Q: What surface of the target does this antibody Fv cover?

A: A patch made mostly of loops on a rhodanese-related sulfurtransferase from Clostridium, mixing charged, polar and hydrophobic side chains.

Q: Here is the target: MLNIDILQDLYKKNKKCGLGTGIQIVTAEDGSWNVFIDLFNTDYEGKIFDPVDIHKSSNNWVRCFKENQIFKGFGGTENLEDILEIFNKWLNNREAQISKLAQQY

And the starting Fv: VH: QVQLVQSGAEVKKPGSSVKVSCKASGGTFSNVVVHWVRQAPGQGLEWIGRIFVSNGYTRYNQKFKGRATITADKSTSTAYMELSSLRSEDTAVYYCARVGKKRGKLSIYWGQGTLVTVSS VL: QIQLTQSPSSLSASVGDRVTITCSASSSVDSIYWYQQKPGKAPKAWIYYASNRQSGVPSRFSGSGSGTDYTLTISSLQPEDFATYYCQQVYGGKATFGGGTKVEIK

Computed backbone of the complex, before any changes:
């Protein structure tokens, strides 16, 4: 299953479970990817997200954290899929695999 | 202006049931969460459960599971909480609270409360 | 089930005092709400997501904290601030309240 399919499934689930206002994926002027996923009133509200901060090069880095019930993922020009993979692993209680993903980059 | 008007005070005997209503006016009643919270005399707040009105999806405090039933009727903009097998320790003021979210801000409105007295 | 312990359970203070109320969770949480309640009245939403004031809440109120330890601070207590304050958390779609902190006039 592609990580983008998982976002679509999350959106469908959020319409069932809560008031989440959606998913935003945007590019910033510095070439970075910004991902915002609102988790309010979902089954994931209150679930602790341990911050991820991995820097390999100017085009290959990720920084993810959760604030105000919003997942916030930032990455280099090559890292949109990595942000989505980190989110998916957290969403499915596979946090240990996030460390393995980071080693691969 | 969202207002929540709850049904009136009730006196009940042990072993019976009570159903408290919470009617909303002003604003939408489909994309909101309604919480039920009680407060025994001189005591703190105790969460009973909640319902997402859009689809009826509920969550309950384990203490009340099996005794509490939370429902909503979108056509009348009314939420309900029914508590069965009443005991004297269920004597409390019962509140509903409506929670909505817009652009990251929470809107939270409380009903006036419903006193339920359980006595023999 | 996450338990919230508020401290102190009550306090007496004078107008103008700085007041700090604590809310401690039995395990880490990332969502704490604060409510104000006056006698005979329904609670009012006060702070959401630990530090965001609800509309109409004076700037003298601030919330802070993370993990297991959260605070509500009133920088200069006013006569209208005498009330009971409750913290609340949400985890896995379920909520719990702290026991409350009663703030009384000295």
């Amino acid at each position: 299953m592609l990580n983008i399919d998982i976002l679509q499934d999350l959106y469908k689930k959020n319409k069932k479970c809560g008031l989440g206002t959606g998913i935003q994926i945007v590019t910033a002027e510095d070439g970075s990817w910004n991902v915002f996923i609102d988790l309010f009133n979902t089954d994931y509200e209150g679930k602790i997200f341990d911050p991820v901060d991995i820097h390999k090069s100017s085009n290959n880095w990720v920084r993810c954290f959760k604030e105000n019930q919003i997942f916030k993922g930032f990455g280099g020009t090559e890292n949109l899929e990595d942000i989505l993979e980190i989110f998916n692993k957290w969403l499915n209680n596979r946090e240990a695999q996030i460390s393995k993903l980071a080693q691969q980059y | 202006q969202v207002q929540l008007v709850q049904s009136g005070a009730e006196v009940k005997k042990p072993g019976s049931s009570v159903k408290v209503s919470c009617k909303a006016s002003g604003g939408t009643f489909s994309n909101v969460v309604v919480h039920w919270v009680r407060q025994a005399p001189g005591q703190g707040l105790e969460w009973i459960g909640r319902i997402f009105v859009s689809n009826g999806y509920t969550r309950y405090n384990q203490k009340f599971k099996g005794r509490a039933t939370i429902t909503a009727d979108k056509s009348t903009s009314t939420a309900y909480m029914e508590l069965s097998s009443l005991r004297s320790e269920d004597t409390a003021v019962y509140y509903c609270a409506r929670v909505g979210k817009k652009r990251g801000k929470l809107s939270i409105y409380w009903g006036q409360g419903t006193l339920v007295t359980v006595s023999s | 089930q996450i338990q919230l312990t508020q401290s102190p359970s009550s306090l007496s203070a004078s107008v103008g005092d700085r007041v700090t109320i604590t809310c401690s969770a039995s395990s880490s949480v990332d969502s704490i709400y604060w409510y104000q309640q006056k006698p005979g009245k329904a609670p009012k939403a006060w702070i959401y997501y630990a530090s965001n004031r609800q509309s109409g809440v004076p700037s003298r109120f601030s919330g802070s904290g993370s993990g297991t330890d959260y605070t509500l601070t009133i920088s200069s207590l006013q006569p209208e601030d005498f009330a009971t304050y409750y913290c609340q958390q949400v985890y896995g779609g379920k909520a719990t309240f702290g026991g409350g902190t009663k703030v009384e006039i000295k």

How should I read the results?

A: Structures and effects alike are computed predictions, not measurements. H: and L: mark the binder's heavy and light chains, and target residues have no prefix. Numbering is sequential along each chain.

Q: The first step is L:S28→W, at a CDR-L1 serine resting against I48. Keep, cut, or indifferent?

A: Cut; predicted binding worsens sharply, and no reliable pose emerges. Tryptophan may be too bulky beside I48.

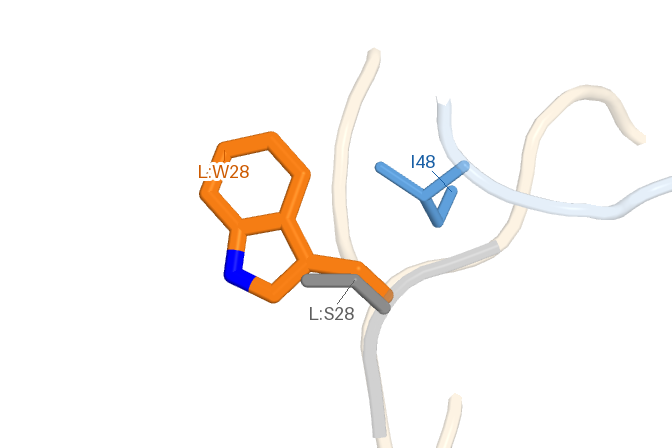
L:S28→W near I48, with the old side chain gray, the new one orange and target residues blue. Throughout, dashed lines are the polar contacts of just the one model drawn; only those that persist from model to model count as bonds in the text.

Q: Take H:F52→K + L:D30→T. The phenylalanine lies along K16 through L19; the aspartate touches G46, salt-bridges K66 and hydrogen-bonds Q69. Tighter or looser than the running best?

A: Far looser, by prediction, with no dependable placement. Lysine may repel K16, and threonine cannot form the salt bridge, but their effects aren't separated.

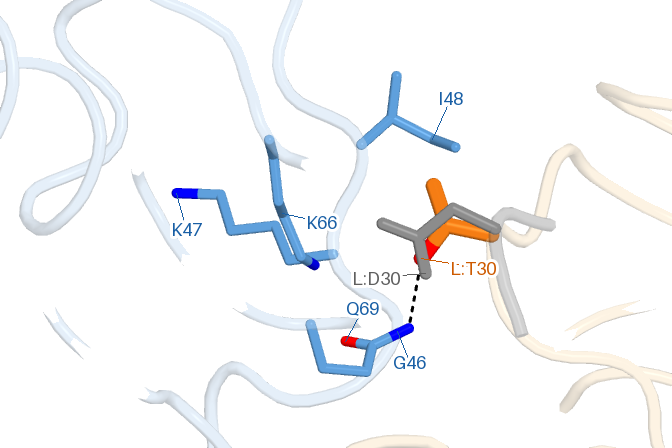
L:D30→T with G46, K66 and Q69.

Q: In H:N55→D + L:D30→S, that aspartate changes alongside an asparagine bonded to K16's backbone. Does this undermine the running best?

A: Yes, modelled binding weakens. L:S30 retains G46 and Q69 but loses K66, H:D55 finds no lasting partner, and H:Y57 trades C17 packing for a hydrogen bond to D43. Either lost link, to K66 or K16, could be responsible.

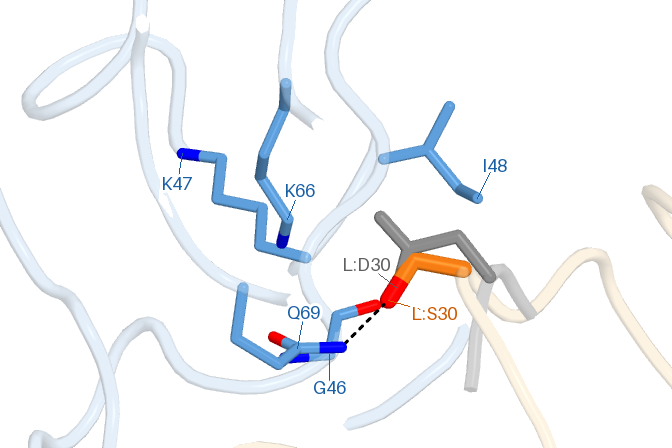
L:D30→S with G46, K66 and Q69, the old binder laid onto the new pose.

Q: H:V33→W + H:L106→V alters residues touching L19 and F40, respectively. I need something at least as good as the running best. Does it clear that bar?

A: Yes, it is predicted to surpass it, and both replacements carry forward. H:W33 contacts C17 and N41, hydrogen-bonding to N41 and C17's backbone, while H:V106 stays on F40. L:V29 gains G46, and L:S31 bonds to E45. These additions may help, but neither replacement earns the credit alone.

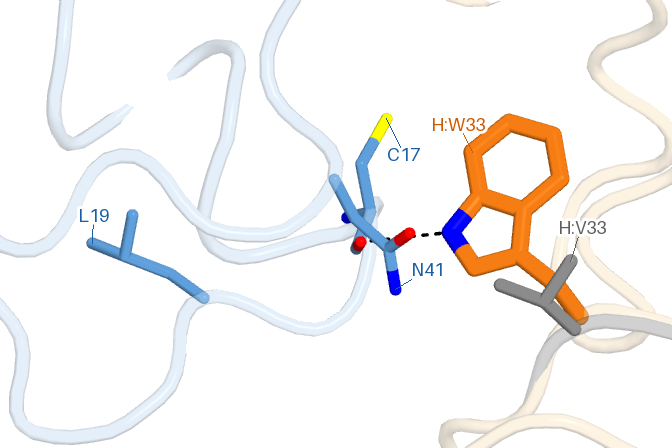
H:V33→W with C17, L19 and N41.

Q: H:R50→P replaces a CDR-H2 arginine that hydrogen-bonds to N41. What's your call?

A: Cut; expected binding falls steeply, and the pose becomes uncertain. Proline cannot donate that bond and may also distort the backbone.

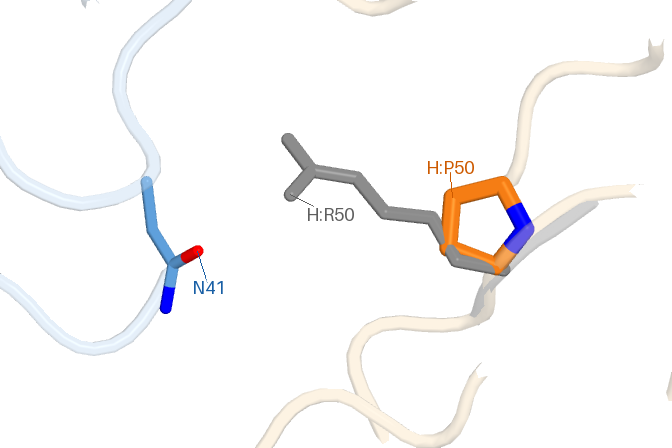
H:R50→P near N41, the variant laid onto the earlier design's pose.

Q: H:G100→L + H:V106→L changes a CDR-H3 glycine grazing F40 and the valine packed against it. Tighter or looser?

A: Looser, in the prediction. H:L106 still meets F40, but H:L100 makes no stable contact. The L:V29 contact with G46 goes, as do the bonds from L:S31 to E45 and from L:D30's backbone to Q69. Extra bulk may shift how the light chain sits.

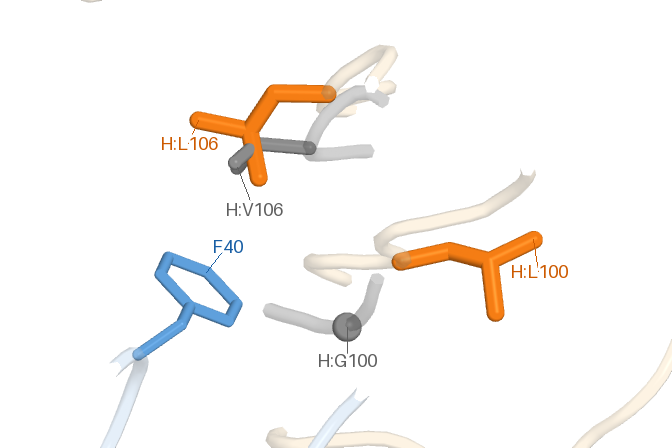
H:G100→L + H:V106→L near F40.

Q: Does L:S28→F, at the serine against I48, undermine what the running best does well?

A: Yes, predicted binding drops. The ring reaches I48, but L:V29 loses G46, and L:D30 loses its I48 contact and backbone bond with G46. As with tryptophan, a large ring probably crowds this loop.

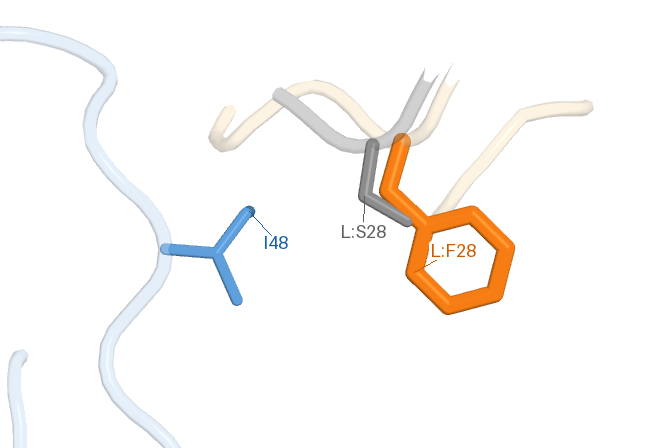
L:S28→F beside I48.

Q: H:R50→H puts histidine where arginine bonds to N41. Is it at least as good as the running best?

A: No, it is predicted to fall far short, without a trustworthy pose. Histidine is shorter and mostly neutral. Together with proline, it suggests that arginine's reach or charge matters.

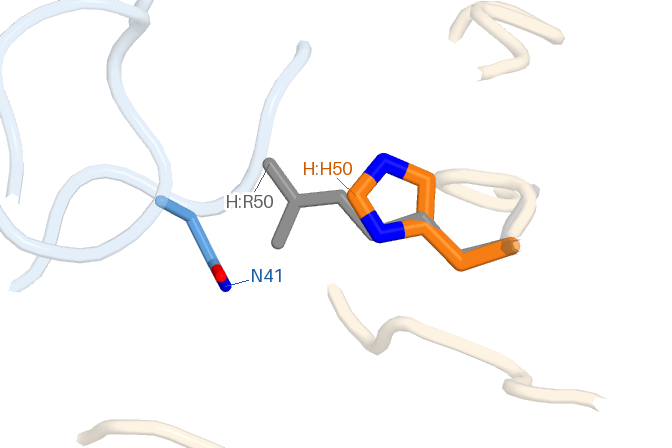
H:R50→H near N41, the variant laid onto the earlier design's pose.

Q: Consider H:F52→Q + H:V99→A. The phenylalanine now covers K16, C17 and G18, and the valine only brushes F40. Keep, cut, or indifferent?

A: Keep both; predicted binding improves, making this the running best. H:Q52 rests on C17, and H:A99 lightly touches N41. H:N31 gains K16, H:Y57 gains K13, and L:G92 bonds backbone to backbone with D43. Slimmer side chains may let neighbouring loops settle, though either replacement could be the cause.

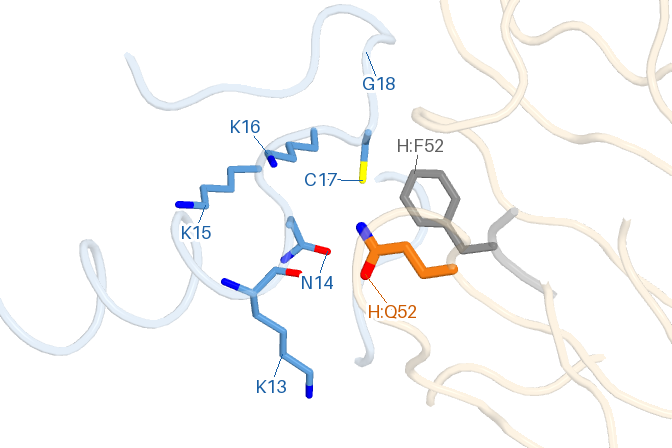
H:F52→Q beside the stretch from K13 to G18.

Q: With H:V32→F + L:D30→T, the valine skims K16 and C17, while the aspartate touches I48, pairs with K66 and bonds to Q69 and G46's backbone. Tighter or looser?

A: Much looser, as modelled, and the arrangement is unresolved. Both threonine variants fare badly, which points toward the lost aspartate, although phenylalanine's bulk could contribute.

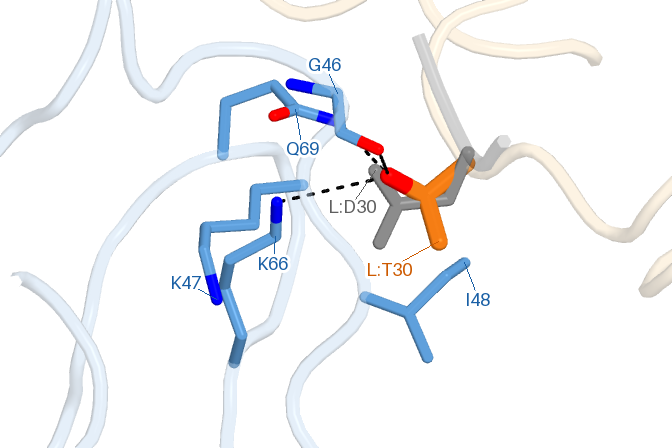
L:D30→T with G46, I48, K66 and Q69.

Q: L:V29→I + L:Y33→I replaces a valine on G46 and a tyrosine hydrogen-bonded to E45. Does that undermine anything?

A: No, predicted binding keeps pace, though the running best stays. L:I29 grazes G46 and I48, L:I33 has no steady partner, L:S31 leaves E45, and H:Y57 leaves K13. However, L:Y49 picks up a bond to E45 and L:D30 packs against G46, perhaps compensating.

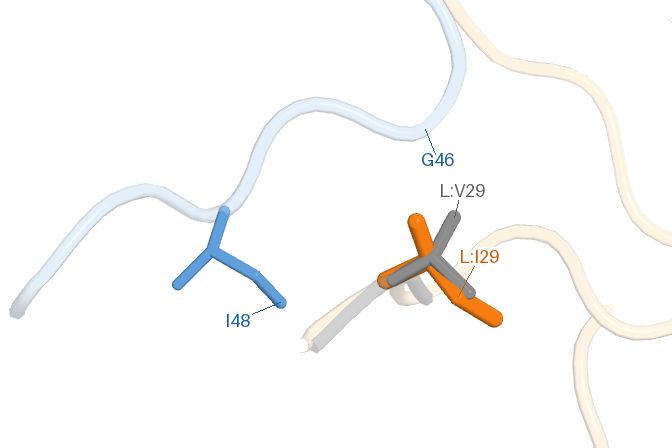
L:V29→I with G46 and I48.

Q: L:D30→W changes only the aspartate linking G46, I48, K66 and Q69. Does it clear the bar set by the running best?

A: No, computed binding falls well short, with no convincing pose. A large neutral ring probably suits this polar spot poorly, and it cannot balance K66's charge.

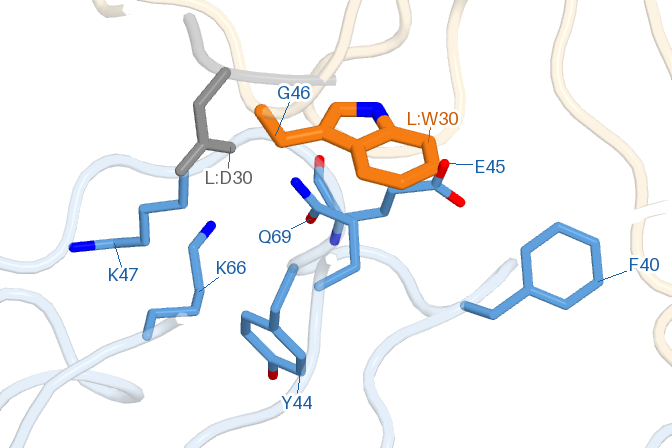
L:D30→W near E45, G46, K66 and Q69, the variant laid onto the earlier design's pose.

Q: H:I108→A + L:G92→S changes an isoleucine with no regular target contact and the CDR-L3 glycine bonded to D43's backbone. Your call?

A: Cut; modelled binding worsens. H:A108 also stays off the target, and L:S92 bonds to E45's backbone instead. H:R59 moves away from the like-charged K13, which ought to help. Glycine's flexibility or isoleucine's internal packing may matter, but the contacts don't settle it.

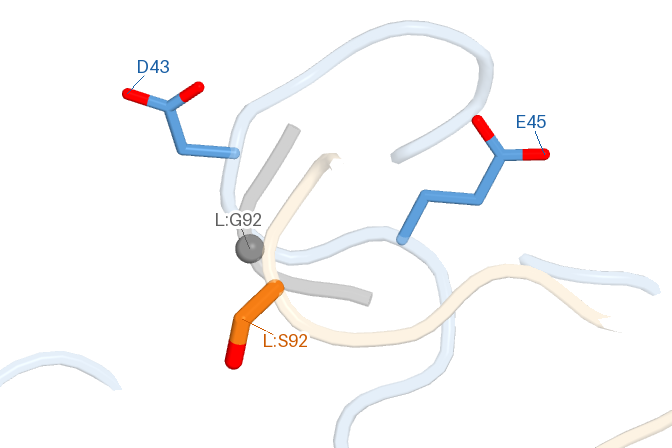
L:G92→S with D43 and E45.

Q: L:N52→K replaces a CDR-L2 asparagine just within reach of N68. Tighter or looser?

A: Neither; predicted affinity roughly matches the running best, which stays. Lysine also only skims N68, so this position probably contributes little.

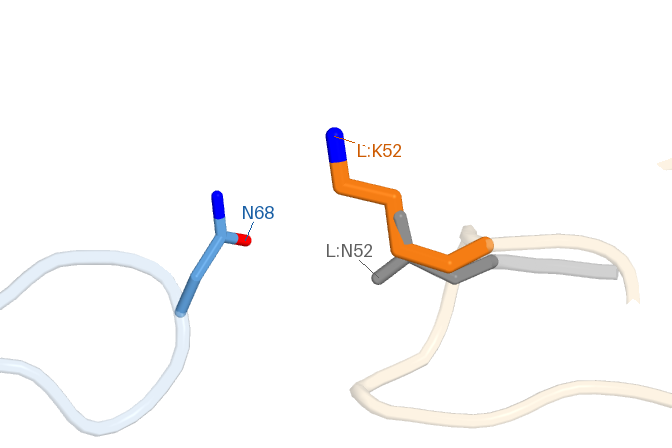
L:N52→K beside N68.

Q: L:D30→F + L:Y33→N replaces the aspartate paired with K66 and the tyrosine bonded to E45. Does it undermine the running best?

A: Yes, severely in the prediction, which yields no credible pose. Losing the tyrosine is tolerated in the isoleucine pair, so a ring at L:D30 is the likelier cause, though asparagine isn't tested alone.

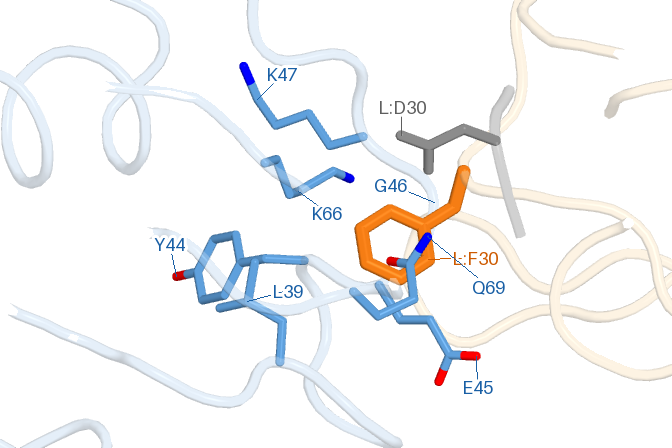
L:D30→F near E45, G46, K66 and Q69, the variant laid onto the earlier design's pose.

Q: H:W33→V restores valine where tryptophan now packs only against N41. Is it at least as good as the running best?

A: Yes, it surpasses it in predicted binding and is kept. Valine touches N41 too, so the large ring seems unnecessary in this setting. That hints that H:L106→V drives the earlier paired gain, but the surroundings have since changed.

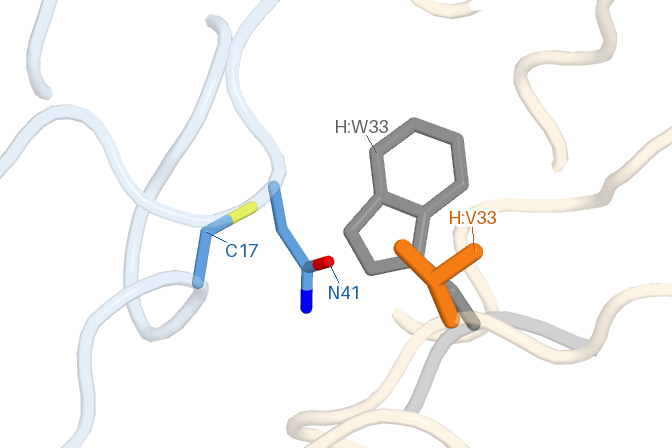
H:W33→V with C17 and N41.

Q: Which design comes out best overall?

A: The one carrying H:F52→Q + H:V99→A + H:L106→V, predicted to bind far better than the start, with a confidently modelled interface: VH: QVQLVQSGAEVKKPGSSVKVSCKASGGTFSNVVVHWVRQAPGQGLEWIGRIQVSNGYTRYNQKFKGRATITADKSTSTAYMELSSLRSEDTAVYYCARAGKKRGKVSIYWGQGTLVTVSS VL: QIQLTQSPSSLSASVGDRVTITCSASSSVDSIYWYQQKPGKAPKAWIYYASNRQSGVPSRFSGSGSGTDYTLTISSLQPEDFATYYCQQVYGGKATFGGGTKVEIK

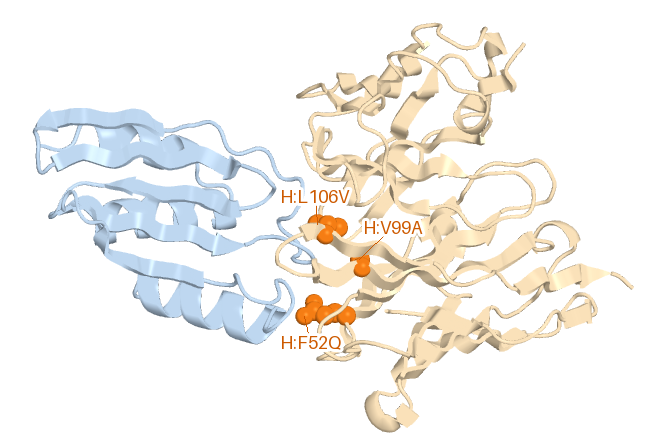
The final complex, target pale blue and binder pale orange, with side chains that differ from the start as orange spheres.

Q: So what does this target want from a binder?

A: The predictions favor two polar anchors: a short acid at L:D30, pairing with K66 and bonding to G46 and Q69, and a long hydrogen-bond donor at H:R50, reaching N41's backbone. Every variant altering either does worse.

The best design also pairs H:R59 with D43 and H:K101 with D38, and lays L:Y49 on N68 and Q69 and L:Y91 on G46 and K47, though no step tests these residues.

Elsewhere, the predictions lean toward modest side chains: L:S28 beside I48 and H:V33 on N41. Paired replacements give weaker support to H:V106 on F40, H:A99 with its backbone bonded to N41, polar H:Q52, and flexible L:G92 against D43. L:V29, L:Y33 and L:N52 appear to allow some change. Avoid aromatic rings at L:S28 or L:D30, losing either anchor, and enlarging H:G100 and H:V106 together beside F40.